Mutations in a nanobody against a DUF6741 domain-containing protein

The target is a DUF6741 domain-containing protein from Agaricales.

Target sequence: MPHLTGLNQHPFSTFRQIRFKRKGAFSAGVTLAEAQAHIRLSHNDHYTIYDLNADGRGTIHLSVTWNGYPQMAYQIPLDSRTGRFSLETLARRISRACVHYLQSNGIPVARDRIELHHIEEVTHGVWQPMLRAI

Starting nanobody, numbered sequentially along the chain: QVQLQESGGGLVQPGGSLRLSCAASGSTSRIIFVGWYRQAPGKQREQVATIRSSGATYYADSVKGRFTISRDNAKNTVYLQMNSLKPEDTAVYYCNALTPIAPGIGLFSWGQGTQVTVSS

All structures and binding effects are predictions from modelled interfaces, not measurements.

The first mutant carries T to D at position 50, R to S at 52, G to S at 104 and F to I at 108. Compared with the starting design, its predicted binding is worse. In the starting binder, T50 of CDR2 grazes target T123 and R52 hydrogen bonds to the backbone of target H124. In CDR3, G104 and F108 form backbone hydrogen bonds with target Q75 and Q71, respectively, and the F108 ring rests against target Q71, M72 and A73. The mutant cannot be placed reliably on the target, so its contacts are unknown, and the starting design remains the running best.

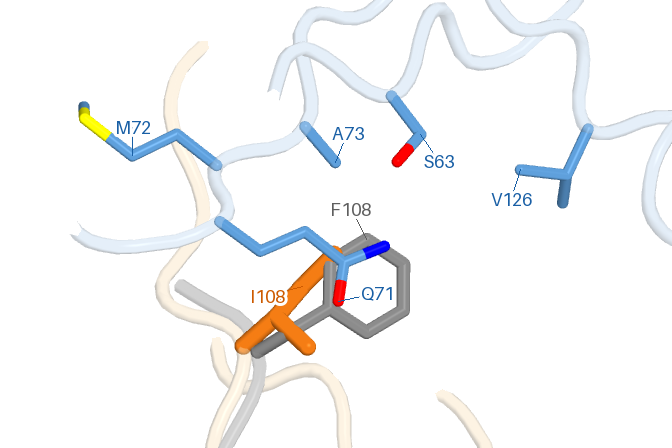
F to I at position 108, overlaid on the earlier pose, with the old side chain gray, the new one orange and target S63, Q71, M72, A73 and V126 blue. Here and below, any dashes link polar atoms that lie close in one sampled model; the discussion ignores those that don't recur across predictions.

The mutant with G to D at position 104, I to K at 105, G to M at 106 and L to F at 107 is dropped, as it is predicted to bind far worse. Binder G104 and G106 originally pair with the backbone of a target strand at Q75 and A73, while I105 lies against target Y74 and L107 makes only glancing contact. No dependable pose emerges. A charge in place of the hydrophobic isoleucine, or the loss of glycine flexibility, may disrupt this pairing.

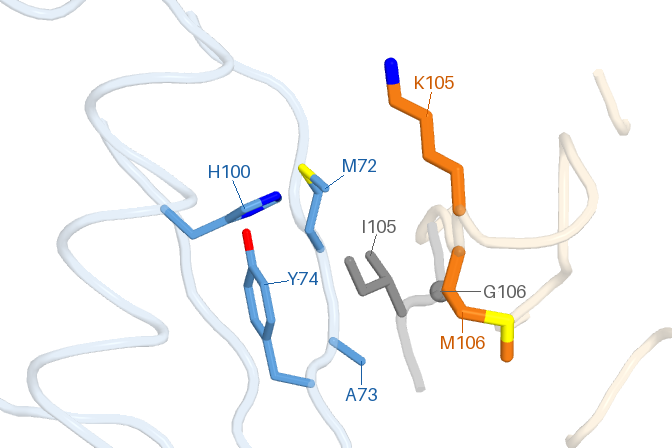
I to K at position 105 and G to M at 106, overlaid on the earlier pose beside target M72, A73, Y74 and H100.

Together, R to T at position 52, L to Y at 98, L to I at 107 and F to T at 108 seem unfavorable to predicted binding. Binder L98 and F108 both cover target A73 in the running best. The mutant's placement is uncertain, but enlarging one residue and shrinking the other could spoil this shared nonpolar contact.

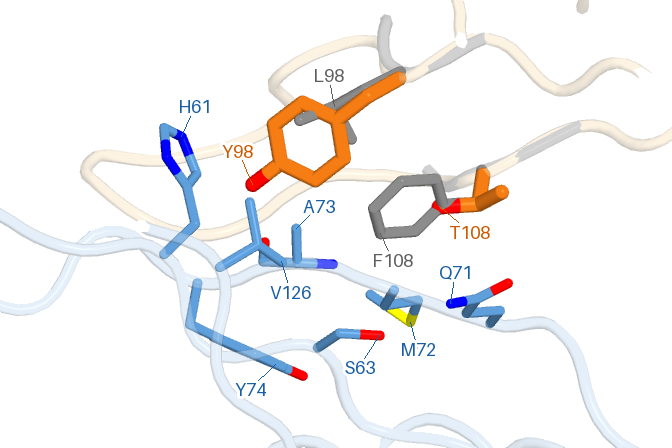
F to T at position 108 and L to Y at 98, overlaid on the earlier pose near target S63, Q71, M72 and A73.

The mutant with R to W at position 52 is predicted to bind the target far better and becomes the running best. The arginine's hydrogen bond to the backbone of target H124 gives way to tryptophan packing against target H61 and V126. These two strand residues apparently offer a surface better served by a broad aromatic ring than by a flexible, charged side chain.

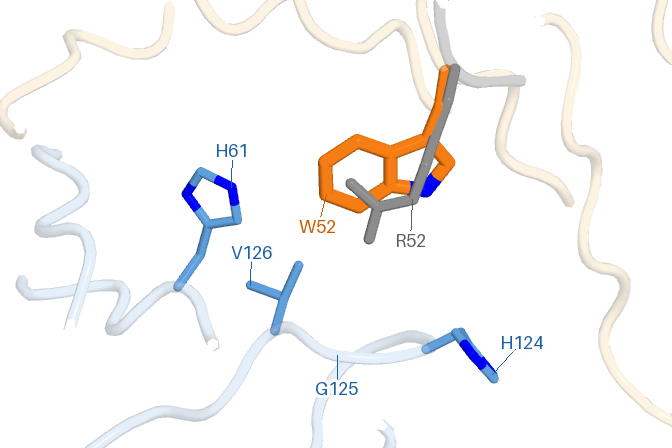
R to W at position 52, with target H61, H124, G125 and V126.

Introduced into the running best, T to I at position 50, I to T at 105, L to I at 107 and F to Y at 108 give a predicted affinity that is severely compromised. Binder T50 had been resting against target T123, I105 against target Y74, and F108 against target S63 and Q71 to A73. Threonine at 105 would offer Y74 less nonpolar surface, but without a reliable pose the cause is unresolved.

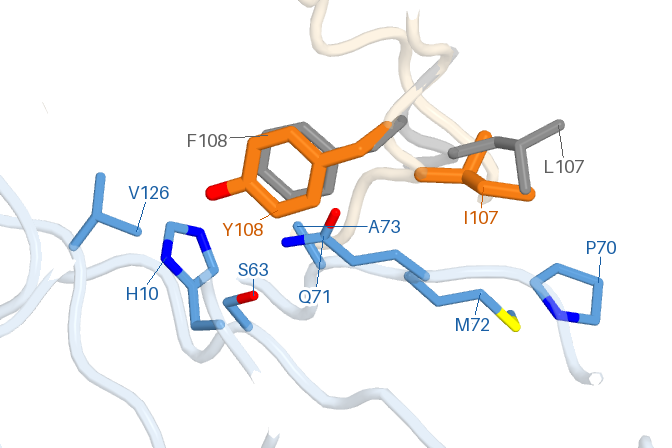
F to Y at position 108 and L to I at 107, overlaid on the earlier pose near target S63, P70, Q71, M72 and A73.

On its own, F to Y at position 108 is expected to leave the binder holding the target more tightly, and it is carried forward. Tyrosine retains the ring packing and the backbone bond with target Q71, and adds a hydrogen bond to target S63, which plausibly explains the gain. The preceding loss therefore likely arises from the other three mutations or from the combination.

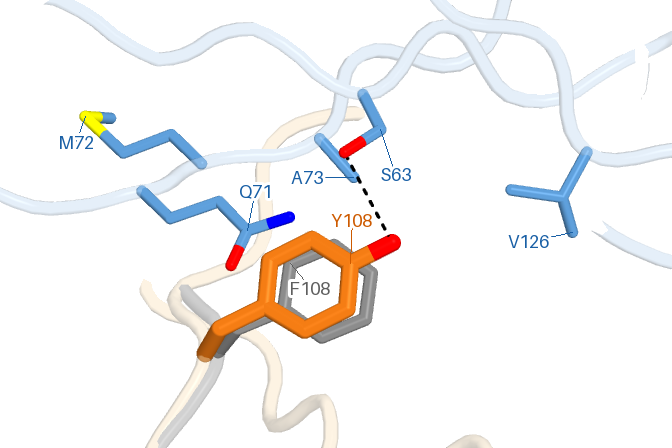
F to Y at position 108, with target S63, Q71, M72, A73 and V126.

The next mutant combines S to D at position 29, F to L at 33, P to R at 100 and Y back to F at 108. Against the running best, its computed binding is judged better, and all four mutations are kept. Binder positions 29 and 100 have no persistent target contact before or after. In CDR1, L33 only brushes target V126, where F33 had packed, and in CDR3, F108 gives up the hydrogen bond to target S63 and the packing on A73. The contacts do not explain this gain, and no single mutation can be credited.

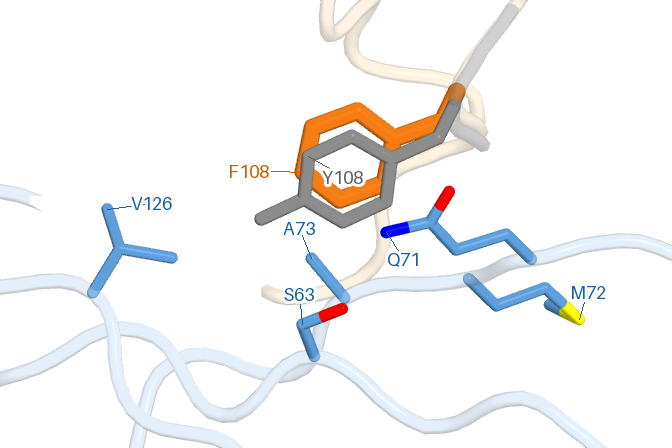
Y to F at position 108, with target S63, Q71, M72, A73 and V126.

The mutant with T to S at position 50, W to H at 52, Y to S at 58 and I to W at 105 is discarded, with far worse predicted binding. In the running best, T50 hydrogen bonds to target T123, W52 covers target H61 and V126, and Y58 leans on target H124. The mutant has no trustworthy pose. Shrinking all three CDR2 side chains probably removes packing, and tryptophan at 105 may crowd target Y74.

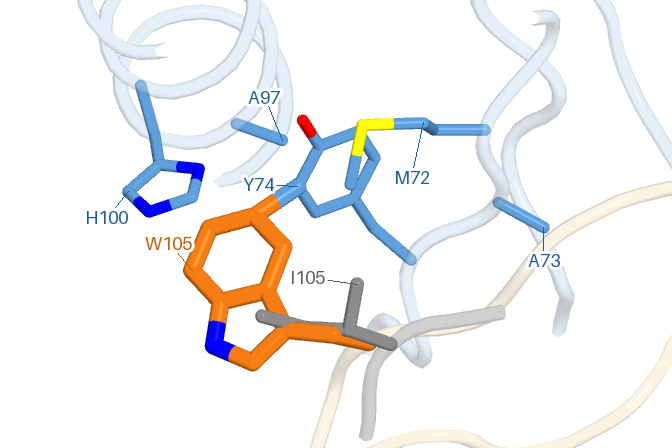
I to W at position 105, with target M72, A73, Y74, A97 and H100.

It seems that W to N at position 52, placed alone in the running best, is highly unfavorable to predicted binding. The binder no longer settles into a clear pose. A small polar amide presumably cannot replace the ring against target H61 and V126, consistent with tryptophan's advantage over arginine.

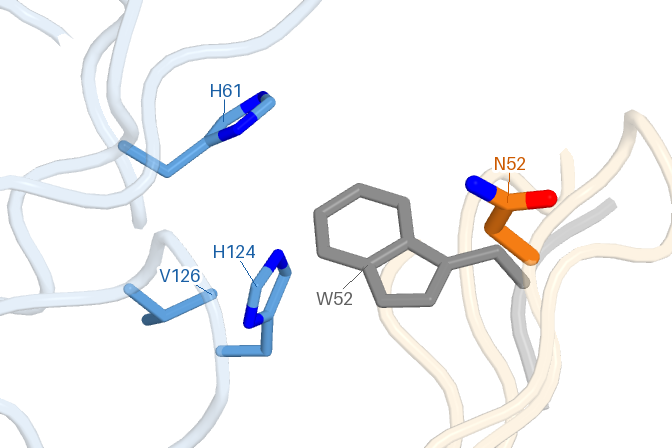
W to N at position 52, with target H61, H124 and V126.

The mutant with F to S at position 108 is predicted to bind the target far worse. Phenylalanine had packed against target S63, Q71 and M72, whereas the serine mutant cannot be positioned with confidence. Serine could in principle keep the backbone bond with target Q71, so the missing ring is the likely cause.

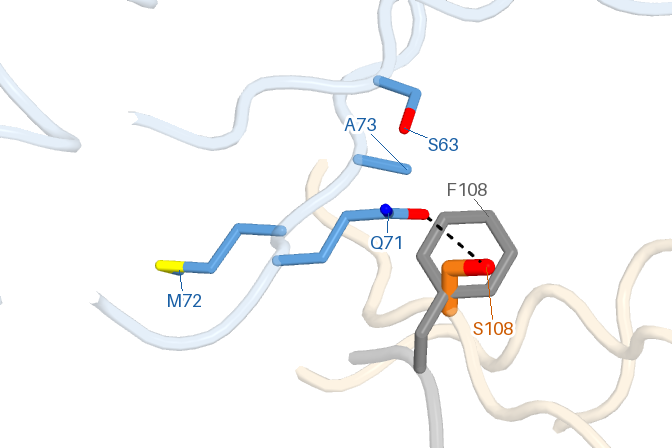
F to S at position 108, with target S63, Q71, M72 and A73.

Introduced together, L to V at position 33, W to S at 52, L to H at 98 and I to M at 105 sharply reduce the computed affinity. The original side chains meet target V126, H61, A73 and Y74, and their replacements yield no credible pose. Losing W52 might suffice, given the asparagine result, although a polar histidine beside target A73 could contribute.

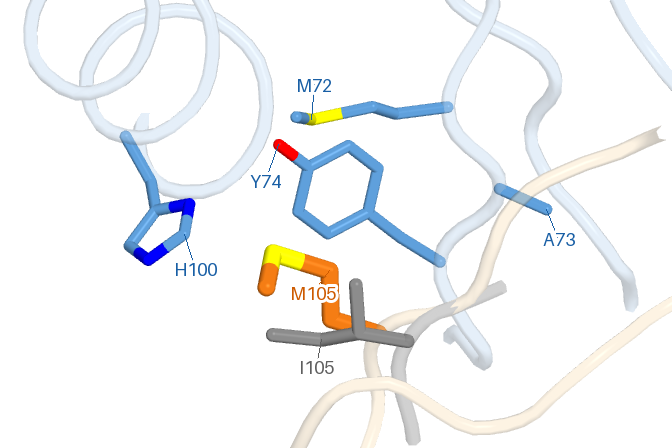
I to M at position 105, with target M72, A73, Y74 and H100.

In the prediction, G to K at position 104 leaves the binder holding the target about as tightly, and it is not adopted. Lysine keeps the backbone hydrogen bond with target Q75 and adds packing against that residue. Glycine thus appears dispensable here, while the extra contact brings no evident benefit.

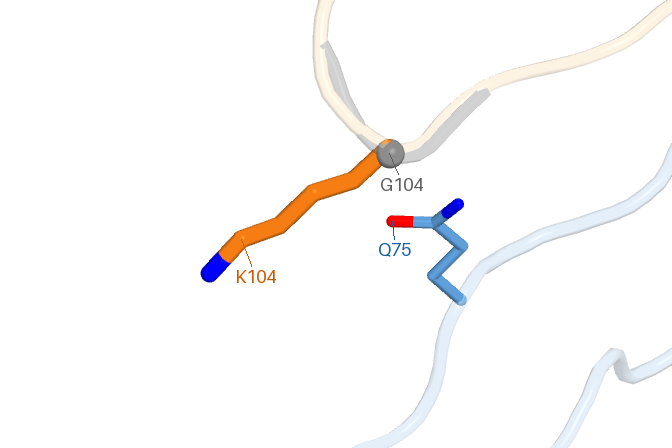
G to K at position 104, with target Q75.

Another mutant carries I to L at position 32, T to I at 50, I to L at 101 and G to D at 104. Set against the running best, its predicted binding is far worse. Binder I32 and I101 had only skimmed target H61 and M72, respectively, and the new contacts cannot be assigned. Isoleucine at 50 lacks the hydroxyl that can bond to target T123, and aspartate may suit position 104 less well than lysine, but neither mutation is tested alone.

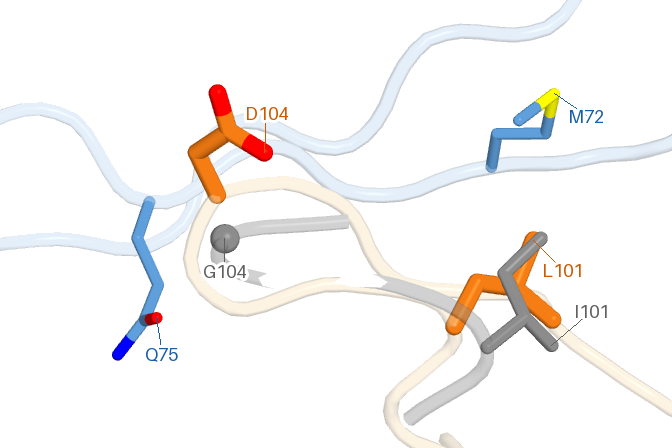
G to D at position 104 and I to L at 101, overlaid on the earlier pose near target M72 and Q75.

The mutant with Y to W at position 58 is dropped, its modelled binding being far worse. Tryptophan still lies against target H124, but the binder shifts and its T50 loses packing against target T123. The larger ring may keep its own contact at the expense of the neighboring fit.

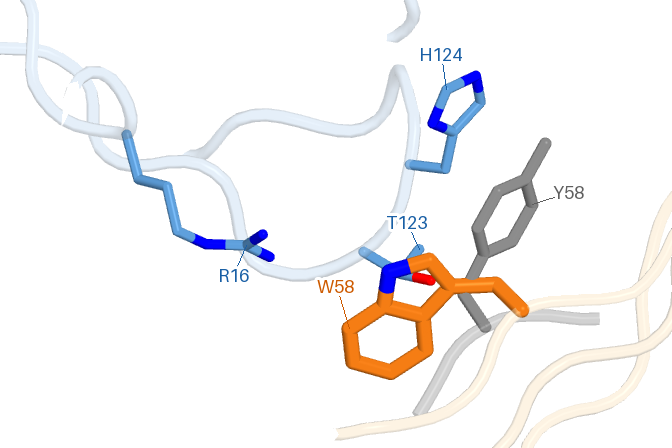
Y to W at position 58, with target R16, T123 and H124.

Placed in the running best, I to F at position 32 seems inconsequential for predicted binding and is not retained. Phenylalanine packs against target H61, which isoleucine scarcely reaches. As at position 104, added contact does not by itself improve the outcome.

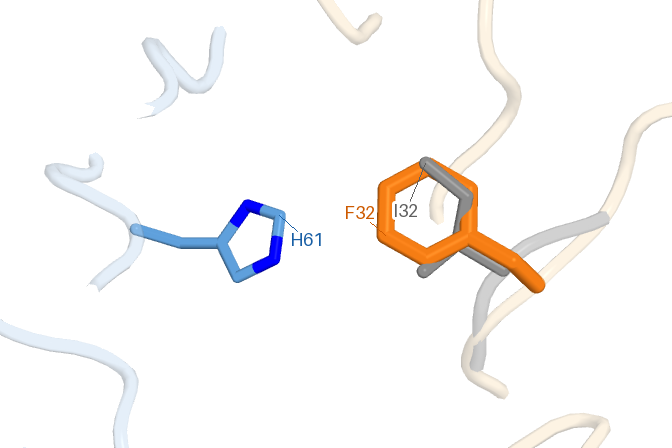
I to F at position 32, with target H61.

The best design overall carries S to D at position 29, F to L at 33, R to W at 52 and P to R at 100. It is predicted to bind far better than the starting design, with a confidently modelled interface.

Final sequence: QVQLQESGGGLVQPGGSLRLSCAASGSTDRIILVGWYRQAPGKQREQVATIWSSGATYYADSVKGRFTISRDNAKNTVYLQMNSLKPEDTAVYYCNALTRIAPGIGLFSWGQGTQVTVSS

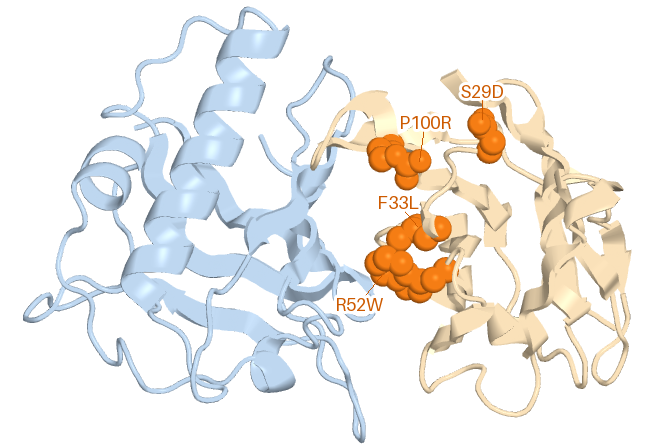
The final complex, with the target pale blue, the binder pale orange and the side chains that differ from the start as orange spheres.

The predictions favor a binder with two aromatic anchors: tryptophan at 52 against target H61 and V126, and phenylalanine or tyrosine at 108 against target S63, Q71 and M72. Tyrosine wins the isolated comparison at 108, although the best design has phenylalanine. CDR3 follows the target from Q71 to Q75 through backbone bonds at 104, 106 and 108, with nonpolar L98 and I105 against target A73 and Y74. Binder T50 and framework Q47 hydrogen bond to target T123, Y58 rests on target H124, and framework Y37 and W110 meet target V122 and Q71. The case for keeping T50, L98, I105 and G106 rests on contacts and combined mutations only, and the framework residues are untested.

The predictions disfavor small polar residues at 52 or 108, tryptophan at 58, and wholesale replacement of positions 104 to 107. Lysine at 104 and phenylalanine at 32 are tolerated but offer no predicted gain.